Reading a binding site on an N-acetyltransferase

A broad, flat tryptophan is the landmark of this site. It lies on a strand of an N-acetyltransferase from a Chloroflexota bacterium, and arginines are scattered around it, so a binder here has to satisfy a greasy aromatic surface and a good deal of positive charge at once. The sequence used may be a single domain of the full protein. N-acetyltransferases move an acetyl group from acetyl-CoA onto an amine.

Target sequence: MTDDPADDVVVSERLFLPLLTASRLERMLSGEMASVGVEVGARLPGWWLEERDWLLRTRLRQIQGDPASEPWLLRPIAVRTAEPEAIGLINFHGPPDDRGFAEVGYELRPEFRGQGYAIEAVRALFDWAAAERGVRRFRAGIAPGNERSINLVTKLGMRRVGAQWDEDDGLELLYTVERWGMA

The binder is a minibinder of 69 residues, and the walk-through starts from this version.

Starting binder sequence: GDINVEGLSIDEIVSLALEQFIKELRAAGQELSDFHLKIVEIDKDDPQLVHVWVRDKKTGEKLKFTIDL

Predicted complex (target, then binder):
């Protein structure tokens, strides 16, 4: 029986975002993609996820160094169909920083782009953070040429506030929202 | 600051703030290359103020500067 008692799944109209716990990440890295897929309720495409081995390892080390970070980190984006499959990954980069901001990142497989899945996933994750953790401040760093992500954060009501420099990705346009879900 | 930022794009404001930050560093005997530039953020309440977050390459210390344009 694969029902995870941690019960940490973010849901939306078309998607579910189960949590890749440290145990799940360890098993994925040891070649047990199929069994983890059965456990989380969605096929994990090994051919795609194997190219993200560095990310899985990085997040596992992060959890090992700070177990409280785990609920903030990696979640497959899965479509609620008869045979669910992960179409991408979404995470915060960690718990909120000292200014109270949680920074979001995501990726969809190319064939699933342009159908509103990414914005639905991000909205669901933000709603979860507000409802379950009381966190309403979010940040996104977006590469200057990434018009899809710029459009996505603009539709979410995030505002351009500056720039940041990431060691791996270089210059990023900085977008924030500070009162998510408040009227 | 003597610069009116009204009507400038975010990119223009960021560029002006970095230019002024570099001048202030040099006046203090420092260079931008002494730091890892991390974040440049326009103040949410006063667009004449721009916050610059850096890490000192030698000491590893996180520092915040505020530029008044």
């Amino acid at each position: 029986m694969t029902d995870d008692p941690a019960d940490d799944v973010v849901v939306s109209e078309r998607l579910f975002l189960p949590l890749l716990t440290a145990s799940r990440l360890e098993r994925m890295l040891s070649g047990e993609m199929a069994s983890v897929g059965v456990e989380v309720g969605a096929r994990l495409p090994g051919w795609w996820l194997e190219e993200r081995d560095w990310l899985l390892r990085t997040r596992l080390r992060q959890i090992q160094g700070d177990p409280a970070s785990e609920p903030w980190l990696l979640r497959p984006i899965a479509v609620r169909t008869a045979e669910p499959e992960a179409i991408g990954l979404i995470n915060f980069h960690g718990p909120p920083d000292d200014r109270g901001f949680a920074e979001v990142g995501y990726e969809l497989r190319p064939e699933f782009r342009g159908q509103g899945y990414a914005i639905e996933a991000v909205r669901a994750l933000f709603d979860w953070a507000a409802a379950e953790r009381g966190v309403r401040r979010f940040r996104a760093g977006i590469a200057p040429g990434n018009e899809r992500s710029i459009n996505l954060v603009t539709k979410l009501g995030m505002r351009r506030v500056g720039a940041q420099w990431d060691e791996d990705d270089g210059l990023e346009l900085l977008y924030t929202v500070e009162r998510w879900g408040m009227a | 600051g003597d610069i009116n930022v009204e009507g400038l794009s975010i990119d223009e404001i960021v560029s002006l703030a970095l230019e002024q930050f570099i001048k202030e560093l040099r006046a203090a005997g420092q260079e931008l290359s002494d730091f890892h530039l991390k974040i440049v953020e326009i103040d949410k309440d006063d667009p004449q103020l721009v916050h610059v977050w850096v890490r000192d390459k030698k000491t590893g210390e996180k520092l915040k500067f505020t530029i008044d344009l």

The structures are computed models, and the effect of each change was judged by computed interface scores, not by any laboratory measurement.

The landmark is the target's Trp165. In the starting model, the binder's first strand runs alongside the target strand that carries it. The backbones of binder residues Lys38, Val40 and Ile42 hydrogen-bond with the backbones of target residues Trp165, Ala163 and Val161. Binder residues Leu37 and Val40 also rest against Trp165. From the binder's first helix, Ile10 and Asp11 reach the target's Arg160. Each round below makes one change to the running best, which at first is the starting design.

Round 1. The change is L37Y, on the binder's first strand. Leu37 lies against the target's Trp165, a contact between two hydrophobic side chains. Tyrosine is also able to stack on a tryptophan, but it is larger and carries a hydroxyl group. The variant is expected to be a weaker binder than the starting design, which remains the running best. The model does not settle on a dependable placement for Tyr37, so there are no new contacts to read. A likely reason is that the bulkier ring does not fit where leucine did.

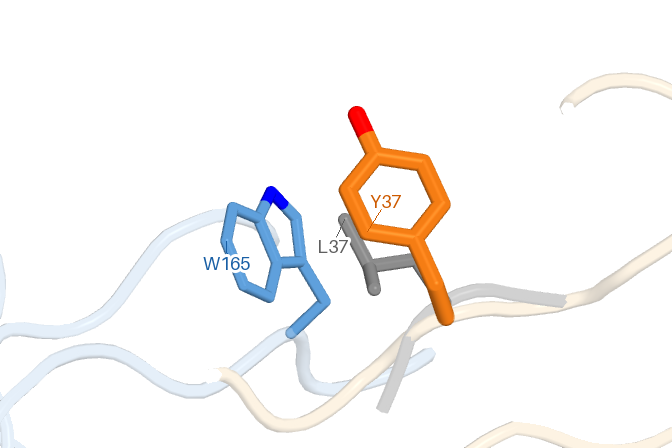
Close-up of L37Y laid onto the earlier design's pose, with the old side chain in gray, the new one in orange and the target's Trp165 in blue. Only one of the repeated predictions is pictured each time, with dashes for its possible hydrogen bonds; the text follows the consensus of the predictions, so the two can differ.

Round 2. The change is I10E, on the binder's first helix. Ile10 sits against the target's Arg160, touching it through hydrophobic surface. Glutamate would bring a negative charge towards that positive residue, which sounds attractive on paper. Even so, the variant underperforms in silico, and the starting design stays in place. No reliable pose comes out for Glu10, so a new salt bridge cannot be claimed. The inference is that the spot values hydrophobic contact more than an added charge.

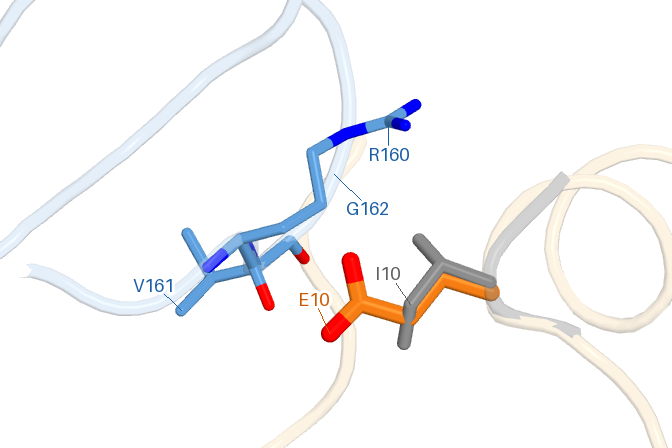
Close-up of I10E laid onto the earlier design's pose, with the target's Arg160, Val161 and Gly162.

Round 3. The change is L63K, on the binder's third strand. Leu63 has no lasting contact with the target, so this round swaps a hydrophobic side chain for a charged one away from the interface proper. Predicted affinity falls, and the running best does not change. Lys63 has no trustworthy placement in the model, and the contacts do not explain the loss. Perhaps the leucine helps the binder hold its own shape, but nothing here tests that.

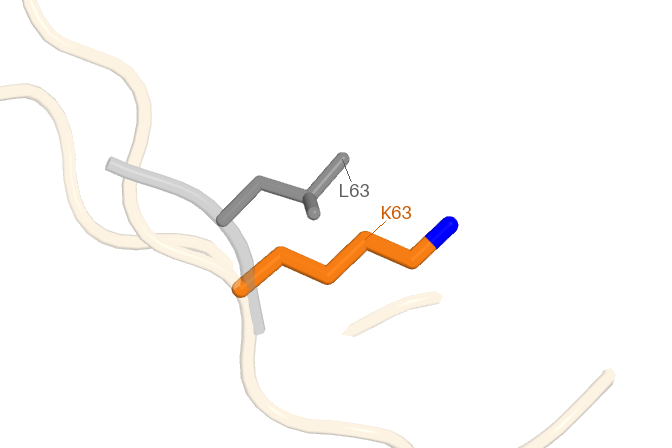
Close-up of L63K, where no target residue is close enough to be drawn.

Round 4. The change is D11H, one position along the helix from Ile10. Asp11 forms a salt bridge with the target's Arg160, its negative charge paired with the arginine's positive one. Histidine is polar too, but it is either neutral or positively charged. Predicted binding is reduced, and Asp11 is kept. The position of His11 cannot be modelled with confidence. The simplest inference is that Arg160 loses its acidic partner and histidine cannot replace it.

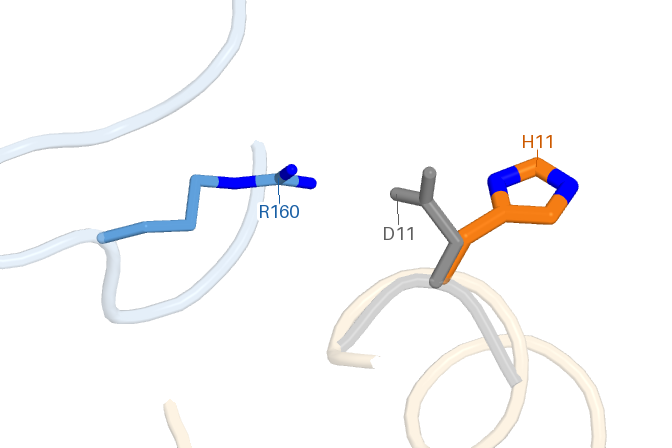
Close-up of D11H laid onto the earlier design's pose, with the target's Arg160.

Round 5. The change is K44L, in the loop that follows the binder's first strand. Lys44 makes only a marginal contact with the target's Glu178. Leucine gives up the positive charge for a hydrophobic side chain. Predicted binding is unchanged, so the change is not carried forward. Leu44 does rest against Glu178 in the model, yet that brings no visible benefit. This is plausible, since a hydrophobic side chain has no charge to offer an acidic one.

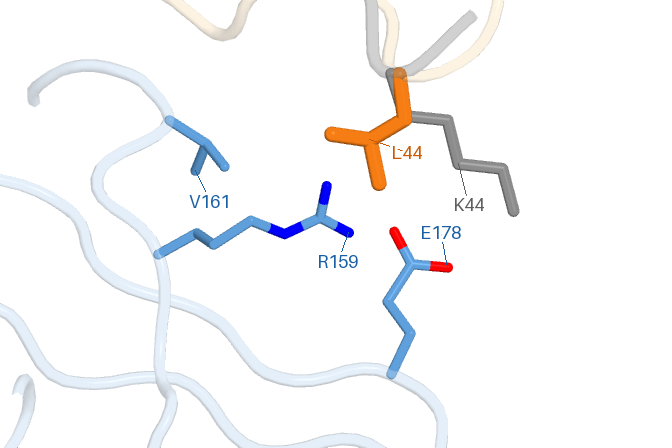
Close-up of K44L, with the target's Arg159, Val161 and Glu178.

Round 6. The change is L37W, a return to the strand position facing the target's Trp165. Leu37 is still the residue in place there, and still lies against that ring. Tryptophan would set one large aromatic side chain against another, this time without tyrosine's hydroxyl. The variant is expected to be a weaker binder, and Leu37 stays. As with tyrosine, the model gives no dependable position for the new side chain. Size is the likely common factor, because both aromatic replacements are larger than leucine.

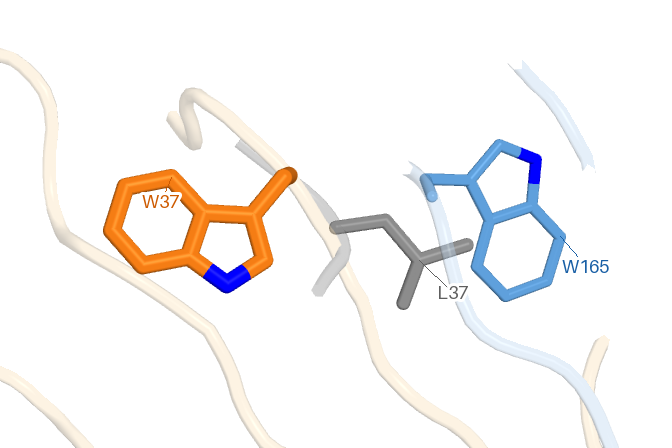
Close-up of L37W laid onto the earlier design's pose, with the target's Trp165.

Round 7. The change is K44R, in the same loop as before. Lys44, with its slight contact to the target's Glu178, gives way to another positively charged side chain. Predicted affinity holds level, and the running best keeps its lysine. Arg44 now forms a salt bridge with Glu178 and rests against it, but it also comes close to three target arginines, Arg137, Arg159 and Arg179. A fair inference is that attraction to the one acid is offset by repulsion from its positive neighbors.

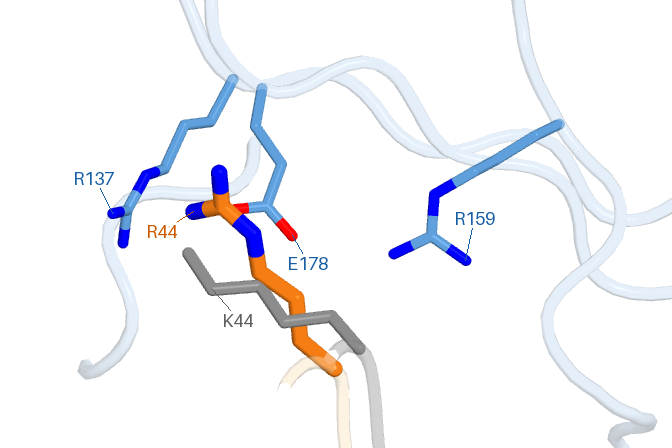
Close-up of K44R, with the target's Arg137, Arg159 and Glu178.

Round 8. The change is I10K, back on the first helix. Ile10 still sits against the target's Arg160, and lysine would put a positive charge there in place of a hydrophobic side chain. The variant underperforms the running best in silico, and Ile10 is retained. Lys10 has no settled pose. Like charges repel, but glutamate also did worse at this position, so the reason that covers both results is the loss of isoleucine's hydrophobic surface.

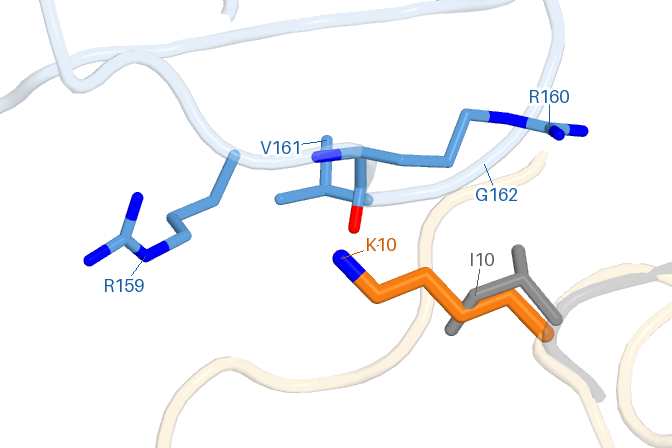
Close-up of I10K laid onto the earlier design's pose, with the target's Arg159, Arg160, Val161 and Gly162.

Round 9. The change is E41K, on the first strand. Glu41 forms a salt bridge with the target's Arg99 and also rests against Val161. Lysine reverses the charge at this point. Predicted affinity decreases, and the running best remains the starting design. The model cannot place Lys41 reliably. The probable cause is electrostatic: a positive side chain cannot pair with Arg99 and would tend to be repelled by it.

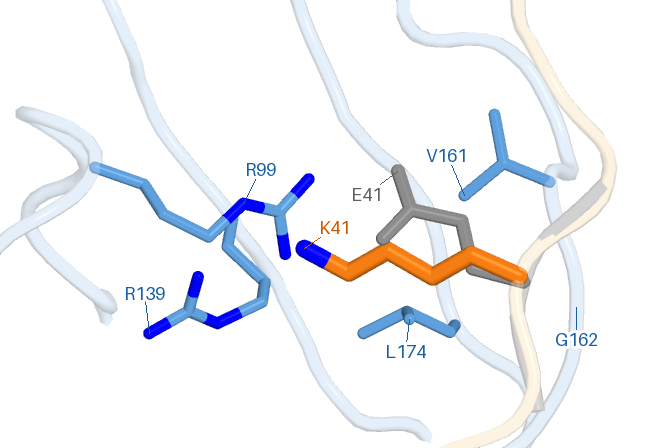
Close-up of E41K laid onto the earlier design's pose, with the target's Arg99, Arg139, Val161, Gly162 and Leu174.

Round 10. The change is I39E, also on the first strand. Ile39 only grazes the target's Ala163, Gln164 and Leu174, and glutamate replaces its hydrophobic side chain with a negatively charged one. Predicted affinity rises by a wide margin, and I39E becomes part of the running best. Glu39 forms salt bridges with the target's Arg99 and Arg139 and rests against Gln164 and Leu174. Elsewhere, the binder's Leu18 now touches Trp165. The new pairing of opposite charges is the likeliest source of the gain, though the contact from Leu18 may contribute.

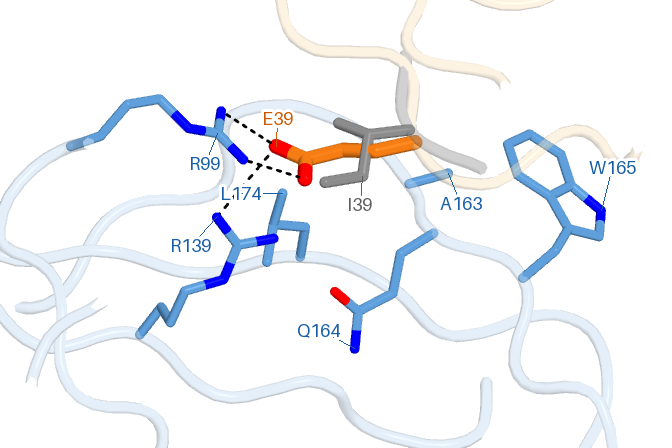
Close-up of I39E, with the target's Arg99, Arg139, Ala163, Gln164, Trp165 and Leu174.

Round 11. The change is V40S, made in the design that now carries Glu39. Val40 hydrogen-bonds through its backbone to the target's Ala163, while its side chain lies against Trp165. Serine is smaller and polar. The variant is expected to be a much weaker binder, and Val40 stays. No confident placement emerges for Ser40, so the fate of the backbone bond cannot be read. The likely reason is that serine offers Trp165 far less hydrophobic surface.

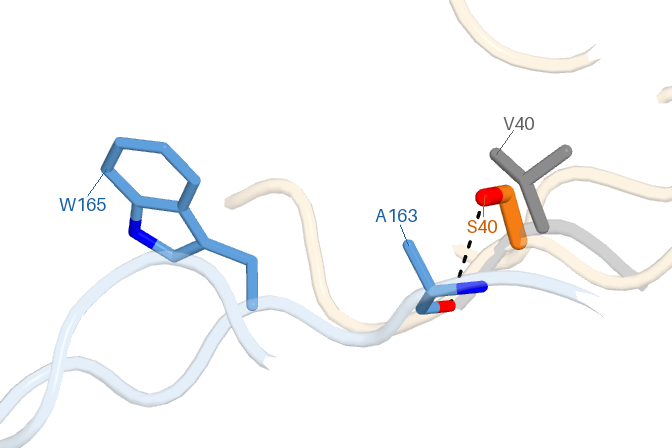
Close-up of V40S, with the target's Ala163 and Trp165.

Round 12. The change is S15A, on the first helix. Ser15 has no lasting contact with the target, and alanine removes only its small hydroxyl group. Predicted binding is unchanged, and the running best keeps its serine. Ala15 makes no steady contact either. A small change at a position away from the target would be expected to matter little.

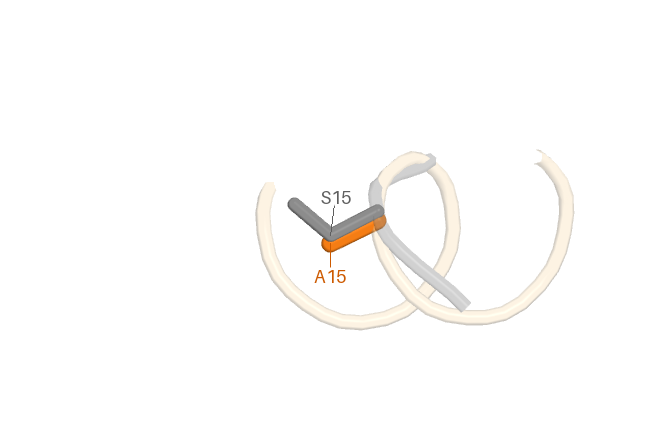
Close-up of S15A, where no target residue is close enough to be drawn.

Round 13. The change is E41S, at the strand position where lysine was tried earlier. Glu41 still pairs with the target's Arg99 and rests against Val161. Serine is small and uncharged, so it cannot keep that salt bridge. The variant outperforms the running best in silico by a large margin, and E41S is carried forward alongside I39E. Ser41 keeps the contact with Val161 and loses the one with Arg99. The contacts do not explain so large a gain. At most, they suggest the lost salt bridge is dispensable here, since Glu39 still pairs with Arg99.

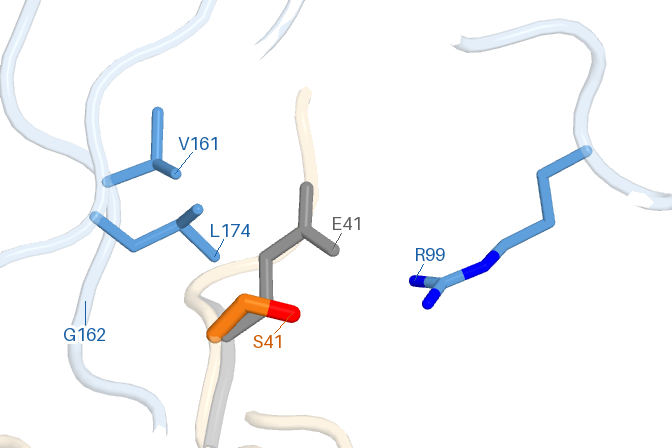
Close-up of E41S, with the target's Arg99, Val161, Gly162 and Leu174.

Round 14. The change is E39W, at the position that became glutamate in round 10. Glu39 forms salt bridges with the target's Arg99 and Arg139 and touches Leu174. Tryptophan is large, aromatic and uncharged. Predicted affinity falls sharply, and Glu39 is kept. Trp39 finds no dependable position in the model. The natural inference is that the two arginines lose their negatively charged partner, which a neutral ring cannot replace.

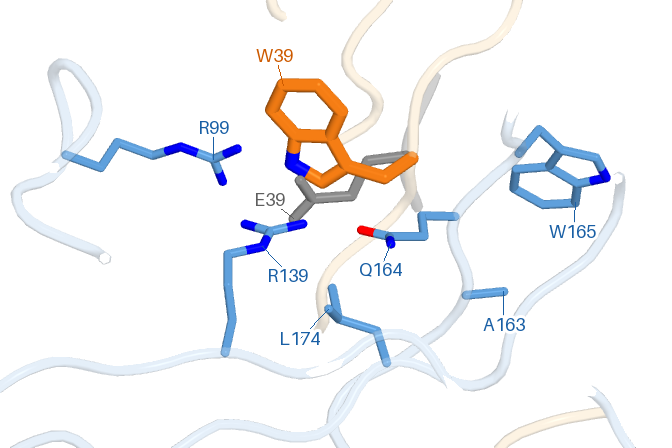
Close-up of E39W laid onto the earlier design's pose, with the target's Arg99, Arg139, Ala163, Gln164, Trp165 and Leu174.

Round 15. The change is S15A once more, now in the design carrying both Glu39 and Ser41. Ser15 still has no lasting contact with the target. Predicted binding stays where it was, and the serine remains. Ala15 touches nothing on the target, just as before. The repeat suggests that this helix position is indifferent to the small hydroxyl group in either background.

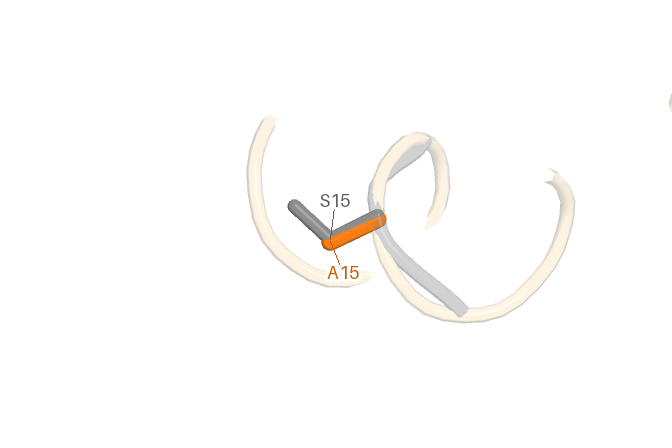
Close-up of S15A in the later design, where no target residue is close enough to be drawn.

Round 16. The change is I3V, in the loop near the start of the binder. Ile3 makes no steady contact with the target, and valine is a slightly smaller side chain of the same hydrophobic kind. Predicted affinity shows no real shift, and Ile3 is retained. Val3 does not reach the target either. The salt bridge between the binder's Lys38 and the target's Glu167 disappears from this model, apparently at little cost, though the contacts do not say why it goes.

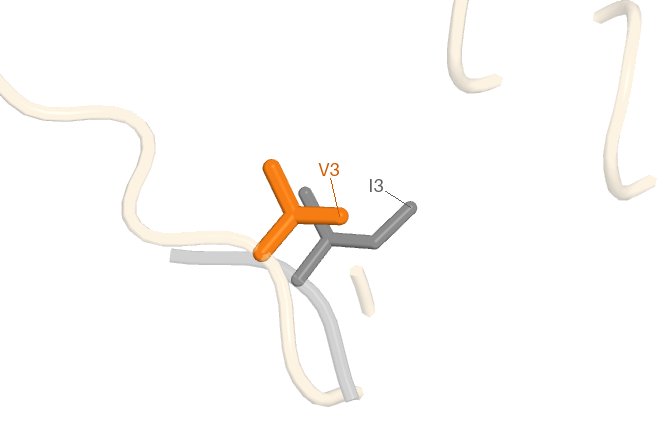
Close-up of I3V, where no target residue is close enough to be drawn.

Round 17. The change is W53R, on the binder's second strand. Trp53 lies against the target's Arg99, and arginine would exchange its aromatic surface for a long, positively charged side chain. Predicted binding is unchanged, and Trp53 stays. Arg53 still rests against Arg99, though it places like charge beside it. Perhaps the contact that remains makes up for the repulsion.

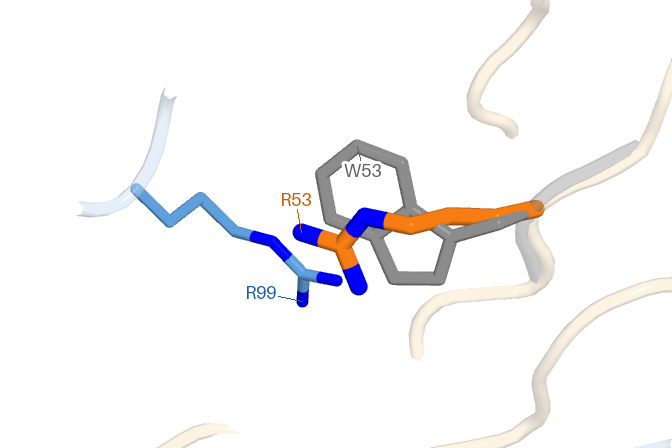
Close-up of W53R, with the target's Arg99.

The overall best is therefore the starting design with two changes, I39E and E41S. It is expected to be a far stronger binder than the version it came from.

Final binder sequence: GDINVEGLSIDEIVSLALEQFIKELRAAGQELSDFHLKEVSIDKDDPQLVHVWVRDKKTGEKLKFTIDL

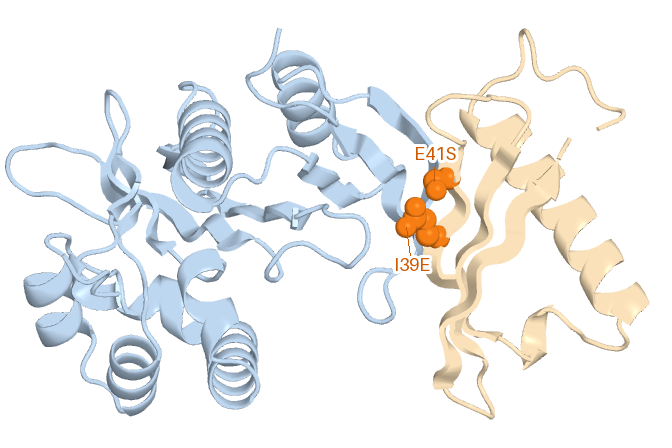
The whole final complex, with the target in pale blue, the binder in pale orange and the side chains that differ from the start as orange spheres.

What this target wants from a binder, as far as the predictions go, is a strand laid beside its own, with hydrophobic side chains at Trp165 and negative charge aimed at selected arginines. The backbone bonds from Lys38, Val40 and Ile42 recur in the final model, although no round tests them separately.

The predictions favor a medium-sized hydrophobic side chain at position 37, where leucine does better than tyrosine or tryptophan, and valine over serine at position 40. Position 10 favors isoleucine over a charge of either sign, even with Arg160 next to it. Position 11 favors aspartate, which pairs with that same arginine.

Position 39 is the clearest place for a negative charge. Glutamate there reaches Arg99 and Arg139, and it does far better than either the isoleucine before it or the tryptophan tried after it. At position 41, serine is preferred to glutamate once Glu39 is present. Whether serine would help without Glu39 is untested, and lysine, tried only before Glu39 arrived, did worse than glutamate.

Positions 3, 15, 44 and 53 tolerate the changes tried, so they offer little leverage on this evidence. Touching the target is evidently not enough to make a position matter, as 44 and 53 show. Position 63 carries the opposite caution, since putting lysine there lowers predicted affinity although the leucine has no steady contact with the target.

The things to avoid are oversized rings at position 37, charge at position 10, loss of the acid at 11 or 39, and a polar side chain where Val40 meets Trp165.